Mutations in a nanobody designed against CutA

The target is the divalent-cation tolerance protein CutA from Parasphingorhabdus.

Target sequence: MTGSLSLIYSTFGSEEEARDVAKTLLLEKLIACANHFPAILSQYEYQGKFHEDREFPVLFKTAPELVKPAGERLLGLHSFDTPAVLHWQVEASNPGYEKWLLGQLIKPPR

Starting nanobody, numbered sequentially along the chain: QVQLVETGGGLVQPGGSLRLSCTASGFTFDTLGMTWYRQAPGKQRELVAVIAIADDSTNYTDSVRGRFTISRDNTKNMVYLQMNSLKPEDTAVYYCNVLLGTSWGQGTQVTVSS

Backbone model:
Amino acid sequence: MTGSLSLIYSTFGSEEEARDVAKTLLLEKLIACANHFPAILSQYEYQGKFHEDREFPVLFKTAPELVKPAGERLLGLHSFDTPAVLHWQVEASNPGYEKWLLGQLIKPPR
Amino acid sequence: QVQLVETGGGLVQPGGSLRLSCTASGFTFDTLGMTWYRQAPGKQRELVAVIAIADDSTNYTDSVRGRFTISRDNTKNMVYLQMNSLKPEDTAVYYCNVLLGTSWGQGTQVTVSS
Repeated sequence: MTGSLSLIYSTFGSEEEARDVAKTLLLEKLIACANHFPAILSQYEYQGKFHEDREFPVLFKTAPELVKPAGERLLGLHSFDTPAVLHWQVEASNPGYEKWLLGQLIKPPR
Repeated sequence: QVQLVETGGGLVQPGGSLRLSCTASGFTFDTLGMTWYRQAPGKQRELVAVIAIADDSTNYTDSVRGRFTISRDNTKNMVYLQMNSLKPEDTAVYYCNVLLGTSWGQGTQVTVSS
């Protein structure tokens, strides 16, 4: 099912970076909202070694047509060598929220 | 490649006004918007204003909201930044760009000083 909104998930190495990236994307109208979560423990293997790191997750909210430019901007701003930038489409159950969110976003040229 | 030329900077007293101009060439049909950034000495470049190409909708960083106005004239490929009620903290080199742009022009110096 194709949703009318999209979520983008990424994690950052610091709260300061997360806030700066989110502010940039908001001001550029590539996203309408960023939800910042408390630090998480990330476990993974990278270059043959086991890692445990504190990371700061952010859920960005945008429209499906802006996922690509928002994701590219996010990648360009991100300090990690190989950052997670994941996305999926969703439907909004609140039409007022949906209208507000879409109204915050930059419109692509026709 | 997009070519960007900023003009209109100068020395102005606090409370004064300046109008910056940006000539942009090499626009693509998929360009989303135009931006103004500024960089004060010893600080990171910060976004000041954005204008969407499709509908001229705008956004501004909080410190300039109500004082600065971004606008464009697509018949001349021009983007403007009208800066009113200027303050010493607005002193910076101002740069225009396309949204997501990675190449920068030389910028134009704005100095607000008594």

All structures and effects on binding described here are computed predictions, not measurements.

Step 1. After Leu32Trp, the binder is predicted to show a large loss in affinity relative to the reference, the best design so far and here the starting sequence. Leu32, in CDR1, packs against target Pro69 and Pro108, between a helix and the C-terminal loop. The variant yields no reliable model of the complex, suggesting that the indole is too bulky for this hydrophobic site.

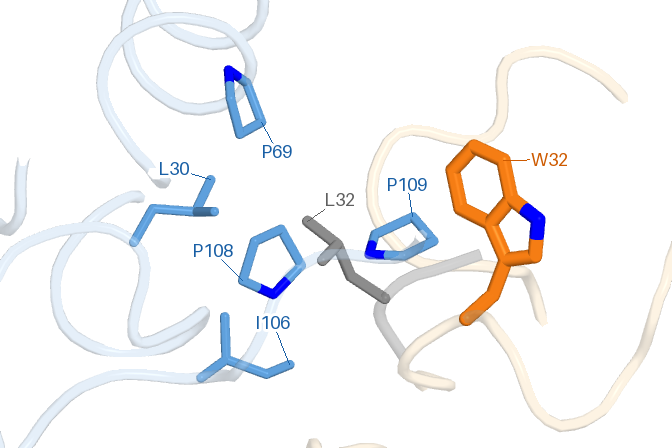
Leu32Trp near target Pro69, Ile106 and Pro108, with the old side chain gray, the new one orange and target residues blue. The close-ups each come from a single predicted structure, whose polar contacts are dashed; the description keeps to bonds found in a majority of the models.

Step 2. Leu99Glu has a strongly unfavorable predicted effect on binding. Leu99, in CDR3, rests against target Glu28, whereas the variant cannot be placed with confidence. A carboxylate here would probably face a like charge while giving up nonpolar packing. Leucine stays.

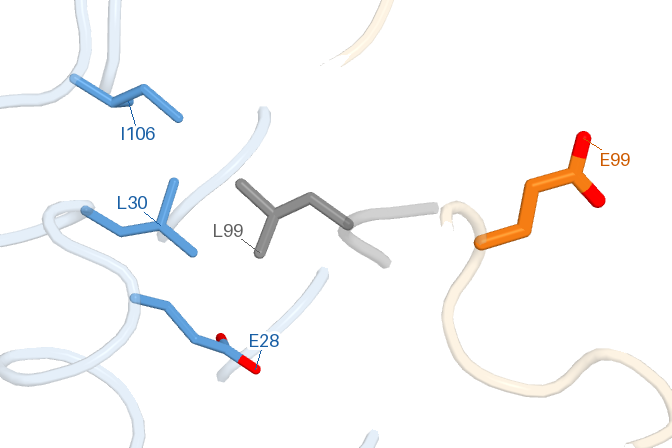
Leu99Glu overlaid on the reference pose, with target Glu28, Leu30 and Ile106.

Step 3. The Thr31Arg variant looks, in the prediction, like a much worse binder than the reference. Thr31 of CDR1 only grazes target Pro109, yet no dependable pose emerges with arginine. So slight a contact does not explain the loss, and the mutation is dropped.

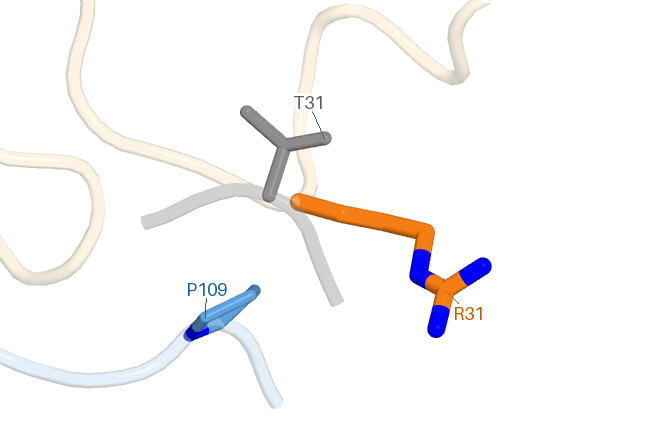
Thr31Arg overlaid on the reference pose, with target Pro109.

Step 4. In the variant combining Phe29Leu, Asn59His and Leu99Ser, the computed association with the target is far weaker than in the reference. Phe29 of CDR1 hardly reaches target Pro109, but Asn59 of CDR2 hydrogen-bonds to the backbone of target Leu27 and packs against target Lys29, and Leu99 lies on target Glu28. The variant has no trustworthy pose. Disturbing either of the latter two binder positions could be responsible, and none of the mutations is kept.

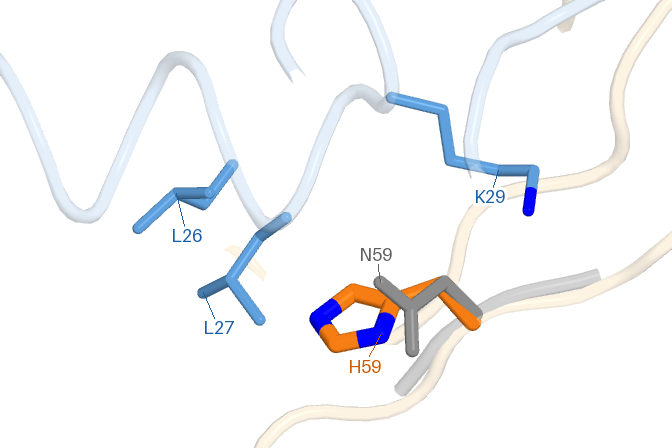
Asn59His overlaid on the reference pose, with target Leu26, Leu27 and Lys29.

Step 5. Leu100Ser has essentially no effect on predicted binding. Leu100 of CDR3 packs against target Pro69 and Arg73, while serine keeps only the Arg73 contact. The bulk of leucine therefore appears to contribute little, but with nothing gained the reference is unchanged.

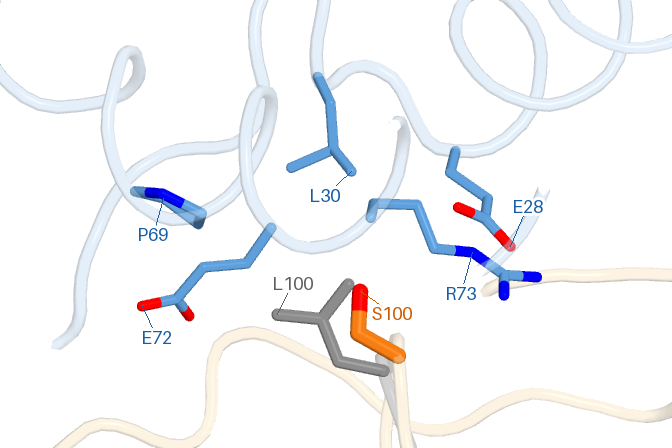
Leu100Ser beside target Pro69, Glu72 and Arg73.

Step 6. What is modeled here is Asp55Glu with Thr58Asp and Asn59Glu, all in CDR2, and the set appears to impair binding severely. In the reference, Asp55 forms a salt bridge with target Lys107, Thr58 brushes target Lys29, and Asn59 bonds to the target's Leu27 backbone. The variant finds no convincing pose despite the nearby lysines. Glutamate cannot donate a hydrogen bond as an amide can, which may matter at position 59, but the individual effects are unresolved. The set is discarded.

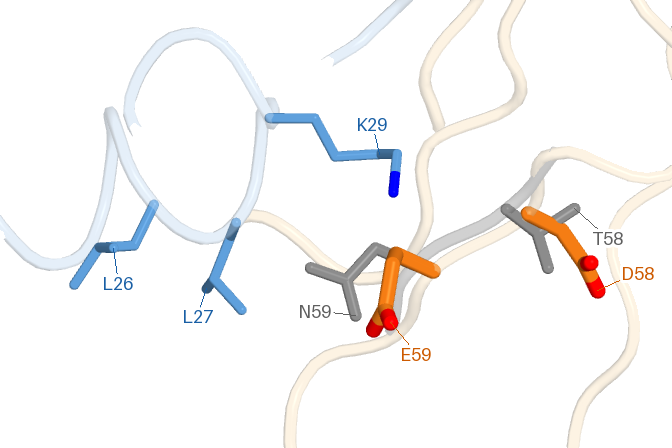
Asn59Glu and Thr58Asp overlaid on the reference pose, with target Leu26, Leu27 and Lys29.

Step 7. After Ser57Gln, Leu100Pro and Gly101Ser, the binder is expected to show a gain in affinity over the reference. Gln57 in CDR2 remains at the margin of target Lys29. In CDR3, Pro100 packs against target Pro69 and Glu72, where leucine met Pro69 and Arg73, and Ser101 uses its backbone to hydrogen-bond to target Arg73, whereas glycine had no steady contact. Binder Asn97 gains a hydrogen bond to that arginine and Leu99 packs against it, although Asp55 loses its salt bridge to target Lys107. Proline may stiffen the loop in a useful shape, but this step cannot apportion credit. All three mutations enter the new reference.

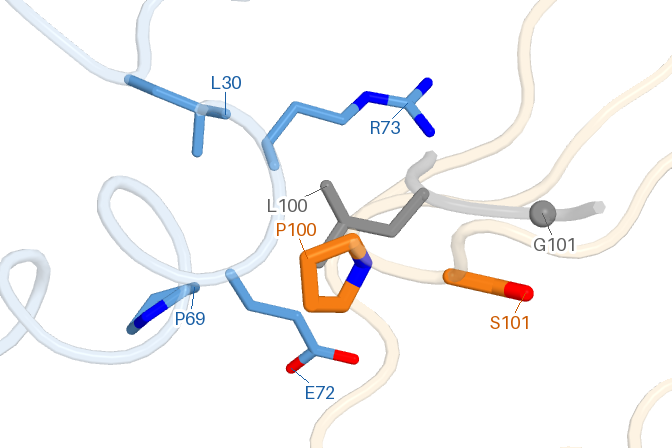
Leu100Pro and Gly101Ser beside target Pro69, Glu72 and Arg73.

Step 8. Thr31Gly, Leu32Tyr and Asp55Asn together have a strongly unfavorable computed effect on binding. Thr31 and Asp55 only skim target Pro109 and Lys107, respectively, while Leu32 packs among target Pro69, Ile106 and Pro108. No reliable complex is obtained. An aromatic ring at position 32 is a plausible cause, given the tryptophan result, though it is not tested alone here. The reference stands.

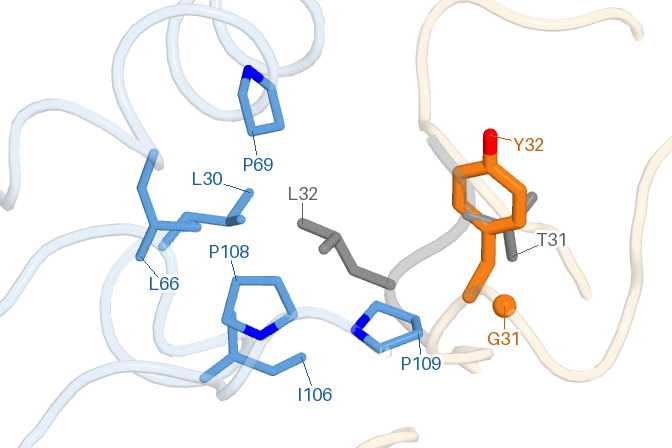
Leu32Tyr and Thr31Gly overlaid on the reference pose, with target Pro69, Ile106, Pro108 and Pro109.

Step 9. The Thr102Asn variant looks like a better binder than the reference in the model. Thr102 of CDR3 simply packs against target Gly76. Asparagine keeps that contact, packs against target Arg73, and hydrogen-bonds both to Arg73 and to the backbone of target Glu72. An amide can donate and accept at once, which seems to suit this polar face of the helix. Asn102 is carried forward.

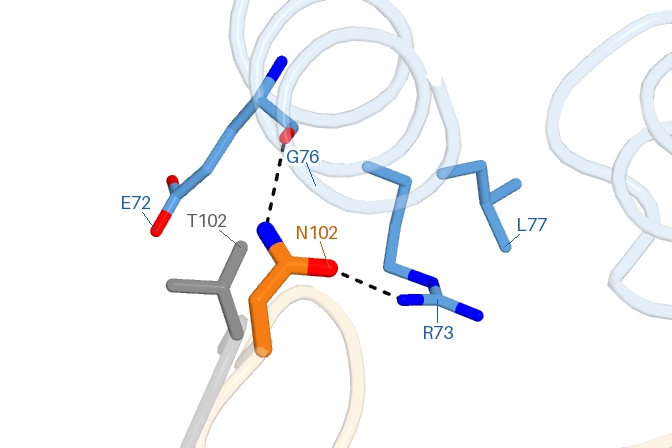
Thr102Asn beside target Glu72, Arg73 and Gly76.

Step 10. In the Ala54Val variant, the predicted association is about as strong as in the reference. Ala54 of CDR2 packs against target Lys107, and valine extends the contact to target Pro109. The loop evidently has room for the extra methyl groups but offers little return for them, so alanine is retained.

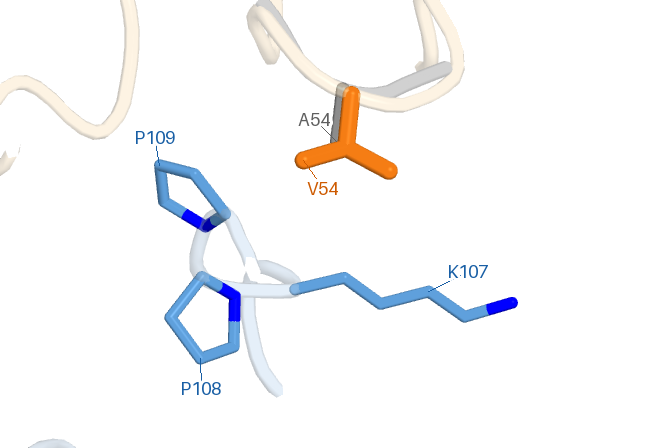
Ala54Val beside target Lys107, Pro108 and Pro109.

Step 11. Asn59Arg is predicted to weaken binding. The hydrogen bond from Asn59 to the backbone of target Leu27 disappears. Arginine packs against target Leu27 and Lys29 instead, bringing its positive charge close to that of the lysine. The lost bond and the repulsion probably both contribute, and asparagine stays.

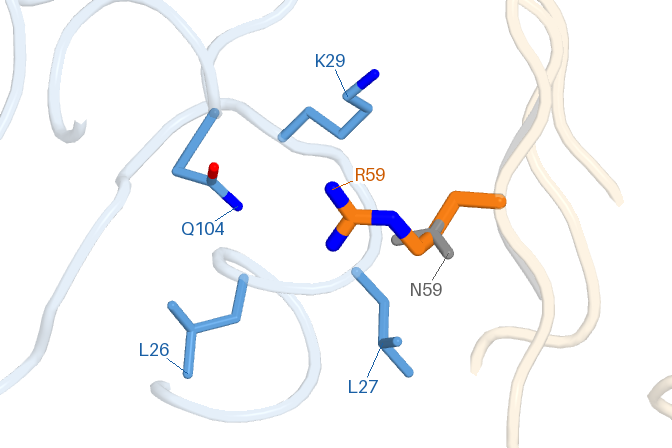
Asn59Arg beside target Leu26, Leu27 and Lys29.

Step 12. The modeled combination is Gly33Leu, Ala52Ser and Ser101Glu, and it appears to impair binding greatly. Gly33 of CDR1 scarcely meets target Ile106, whereas leucine packs against both it and target Glu28. Position 52 in CDR2 stays on Ile106, and position 101 loses what is by now a faint contact with target Arg73. Binder Leu32 shifts from target Ile106 and Pro108 to Pro109, and framework Tyr37 loses its hydrogen bond to Glu28. Binder Val50 now packs on Glu28 and Gln57 bonds to the backbone of target Leu105, evidently without compensating. Bulk at position 33 may displace its neighbors, though it is not isolated. The set is rejected.

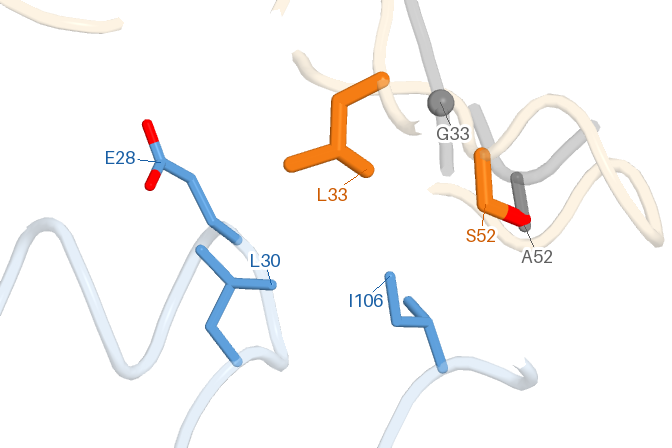
Gly33Leu and Ala52Ser near target Glu28, Leu30 and Ile106.

Step 13. After Pro100Thr, the binder is predicted to lose affinity relative to the reference. Pro100 here packs against target Pro69, Glu72 and Arg73, while threonine misses Glu72. Since leucine and serine were interchangeable earlier, the ring's particular fit or its restraint on the backbone probably matters more than size. Proline is kept.

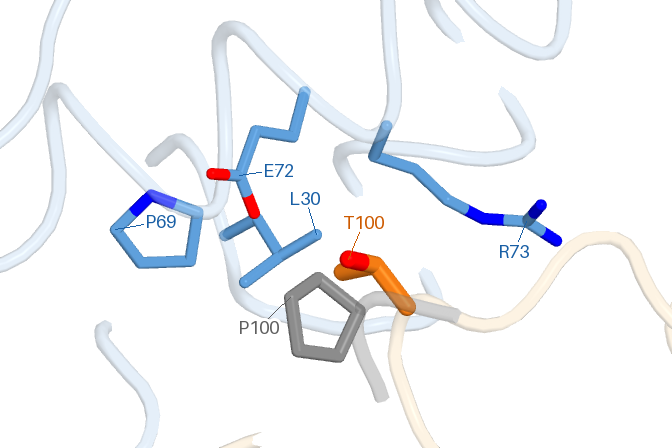
Pro100Thr beside target Pro69, Glu72 and Arg73.

Step 14. Thr31Ala, Leu32Met and Val50Ala jointly have an unfavorable predicted effect on binding. Position 31 still grazes target Pro109, and Met32 adds target Leu66 to the leucine's contacts. Ala50 in CDR2 keeps valine's light touch on target Leu27 but not on Glu28. Binder Tyr37 and Asn59 gain packing on target Arg73 and Leu27, respectively. These mostly added contacts do not account for the decline, and the reference is retained.

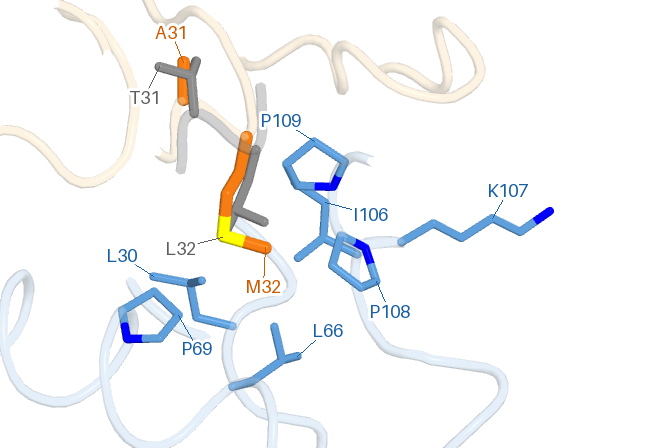
Leu32Met and Thr31Ala near target Leu66, Pro69, Ile106, Pro108 and Pro109.

Step 15. The Phe29Glu variant looks like a better binder than the reference, by computation. Binder Phe29 has no steady contact at this stage, and glutamate only brushes target Pro109. The contacts leave the gain unexplained, although an indirect effect on the shape or charge of CDR1 is conceivable. Glu29 joins the reference.

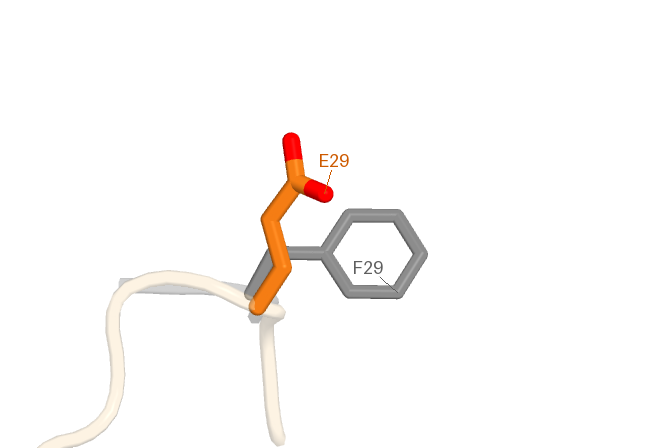
Phe29Glu, with no target residue close enough to be drawn.

Step 16. In the Leu32Val variant, the modeled association is about as strong as in the reference. Leucine packs against target Leu66, Pro69, Ile106 and Pro108, while the shorter valine leaves the helix and lies on Ile106, Pro108 and Pro109. Binder Asp30 gains a salt bridge to target Lys68 but approaches the like charge of target Glu72, and Leu99 loses its packing on target Arg73. Gains and losses seem to cancel, and leucine remains.

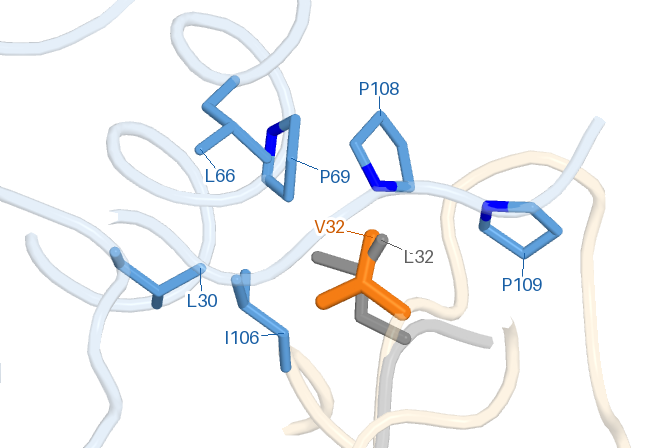
Leu32Val near target Leu66, Pro69, Ile106, Pro108 and Pro109.

Step 17. Gly33Arg, Ile53Pro and Leu99Met together are predicted to weaken binding sharply. Gly33 and CDR2 residue Ile53 lie just within reach of target Ile106 and Pro109, respectively, and Leu99 packs against target Glu28 and Arg73. The variant cannot be positioned reliably. Crowding at position 33 would agree with step 12, but either other mutation could be responsible. None is kept.

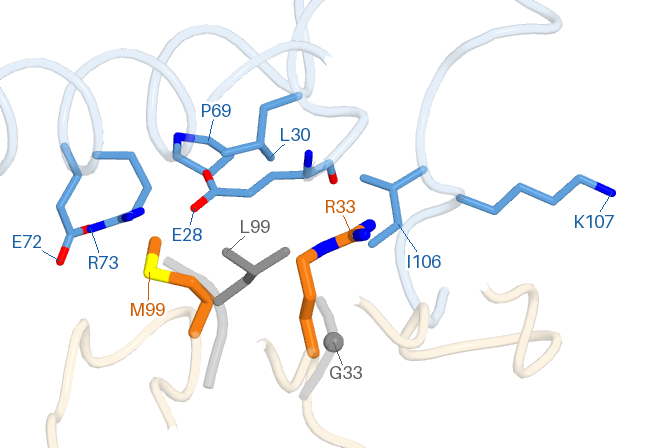
Leu99Met and Gly33Arg overlaid on the reference pose, with target Glu28, Arg73 and Ile106.

Step 18. The modeled mutation is Asn102Val, and it appears to impair binding. Valine still packs against target Arg73 and Gly76 but cannot reproduce the amide's hydrogen bonds to Arg73 and the Glu72 backbone. Binder Tyr37 gains packing on target Thr24 and Arg73, and Asn97 bonds to Arg73, while Leu32 loses target Leu66 and Pro100 loses Arg73. Together with step 9, this points to hydrogen bonding as the advantage of asparagine, which stays.

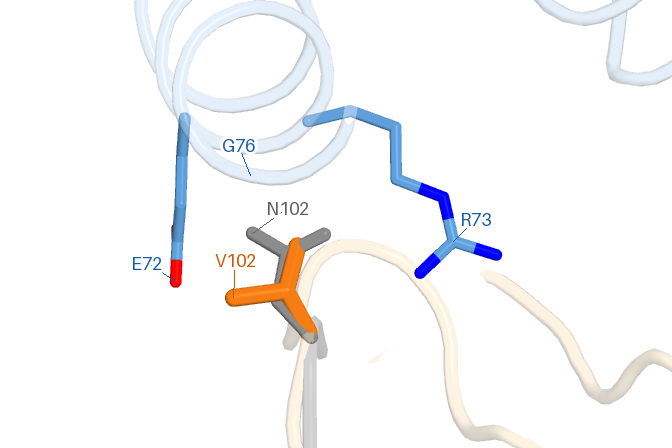
Asn102Val beside target Glu72, Arg73 and Gly76.

The best design is the reference established in step 15, carrying Phe29Glu, Ser57Gln, Leu100Pro, Gly101Ser and Thr102Asn. Its interface is modeled with confidence, and it is predicted to bind far better than the starting nanobody.

Final sequence: QVQLVETGGGLVQPGGSLRLSCTASGFTEDTLGMTWYRQAPGKQRELVAVIAIADDQTNYTDSVRGRFTISRDNTKNMVYLQMNSLKPEDTAVYYCNVLPSNSWGQGTQVTVSS

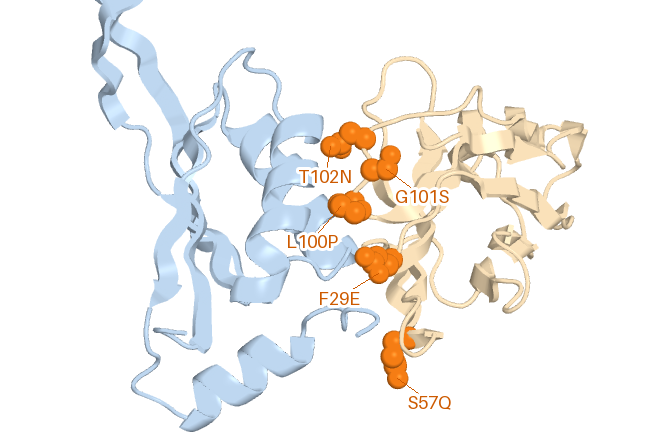
The whole final complex, with the target pale blue, the binder pale orange and side chains that differ from the start as orange spheres.

The predictions favor a binder whose CDR3 fits the target helix from Pro69 to Gly76, with proline at position 100 and a hydrogen-bonding amide at 102. Leu99 packs against target Glu28 and Arg73, and framework Tyr37 hydrogen-bonds to both. Nearby, framework Leu47 covers target Leu27 and Glu28, and Asn59 bonds to the Leu27 backbone. On the target's C-terminal loop, the predictions favor a modest aliphatic side chain, leucine or valine, at binder position 32, with Ala52 and Ala54 resting on target Ile106 and Lys107. Glutamate at binder position 29 is also favored, for reasons that remain unclear.

The predictions disfavor tryptophan at binder position 32, arginine at 31 or 59, and glutamate at 99. Tyrosine at 32 and large residues at 33 are also suspect, although they appear only in combinations. Additional packing alone is no assurance of a predicted gain.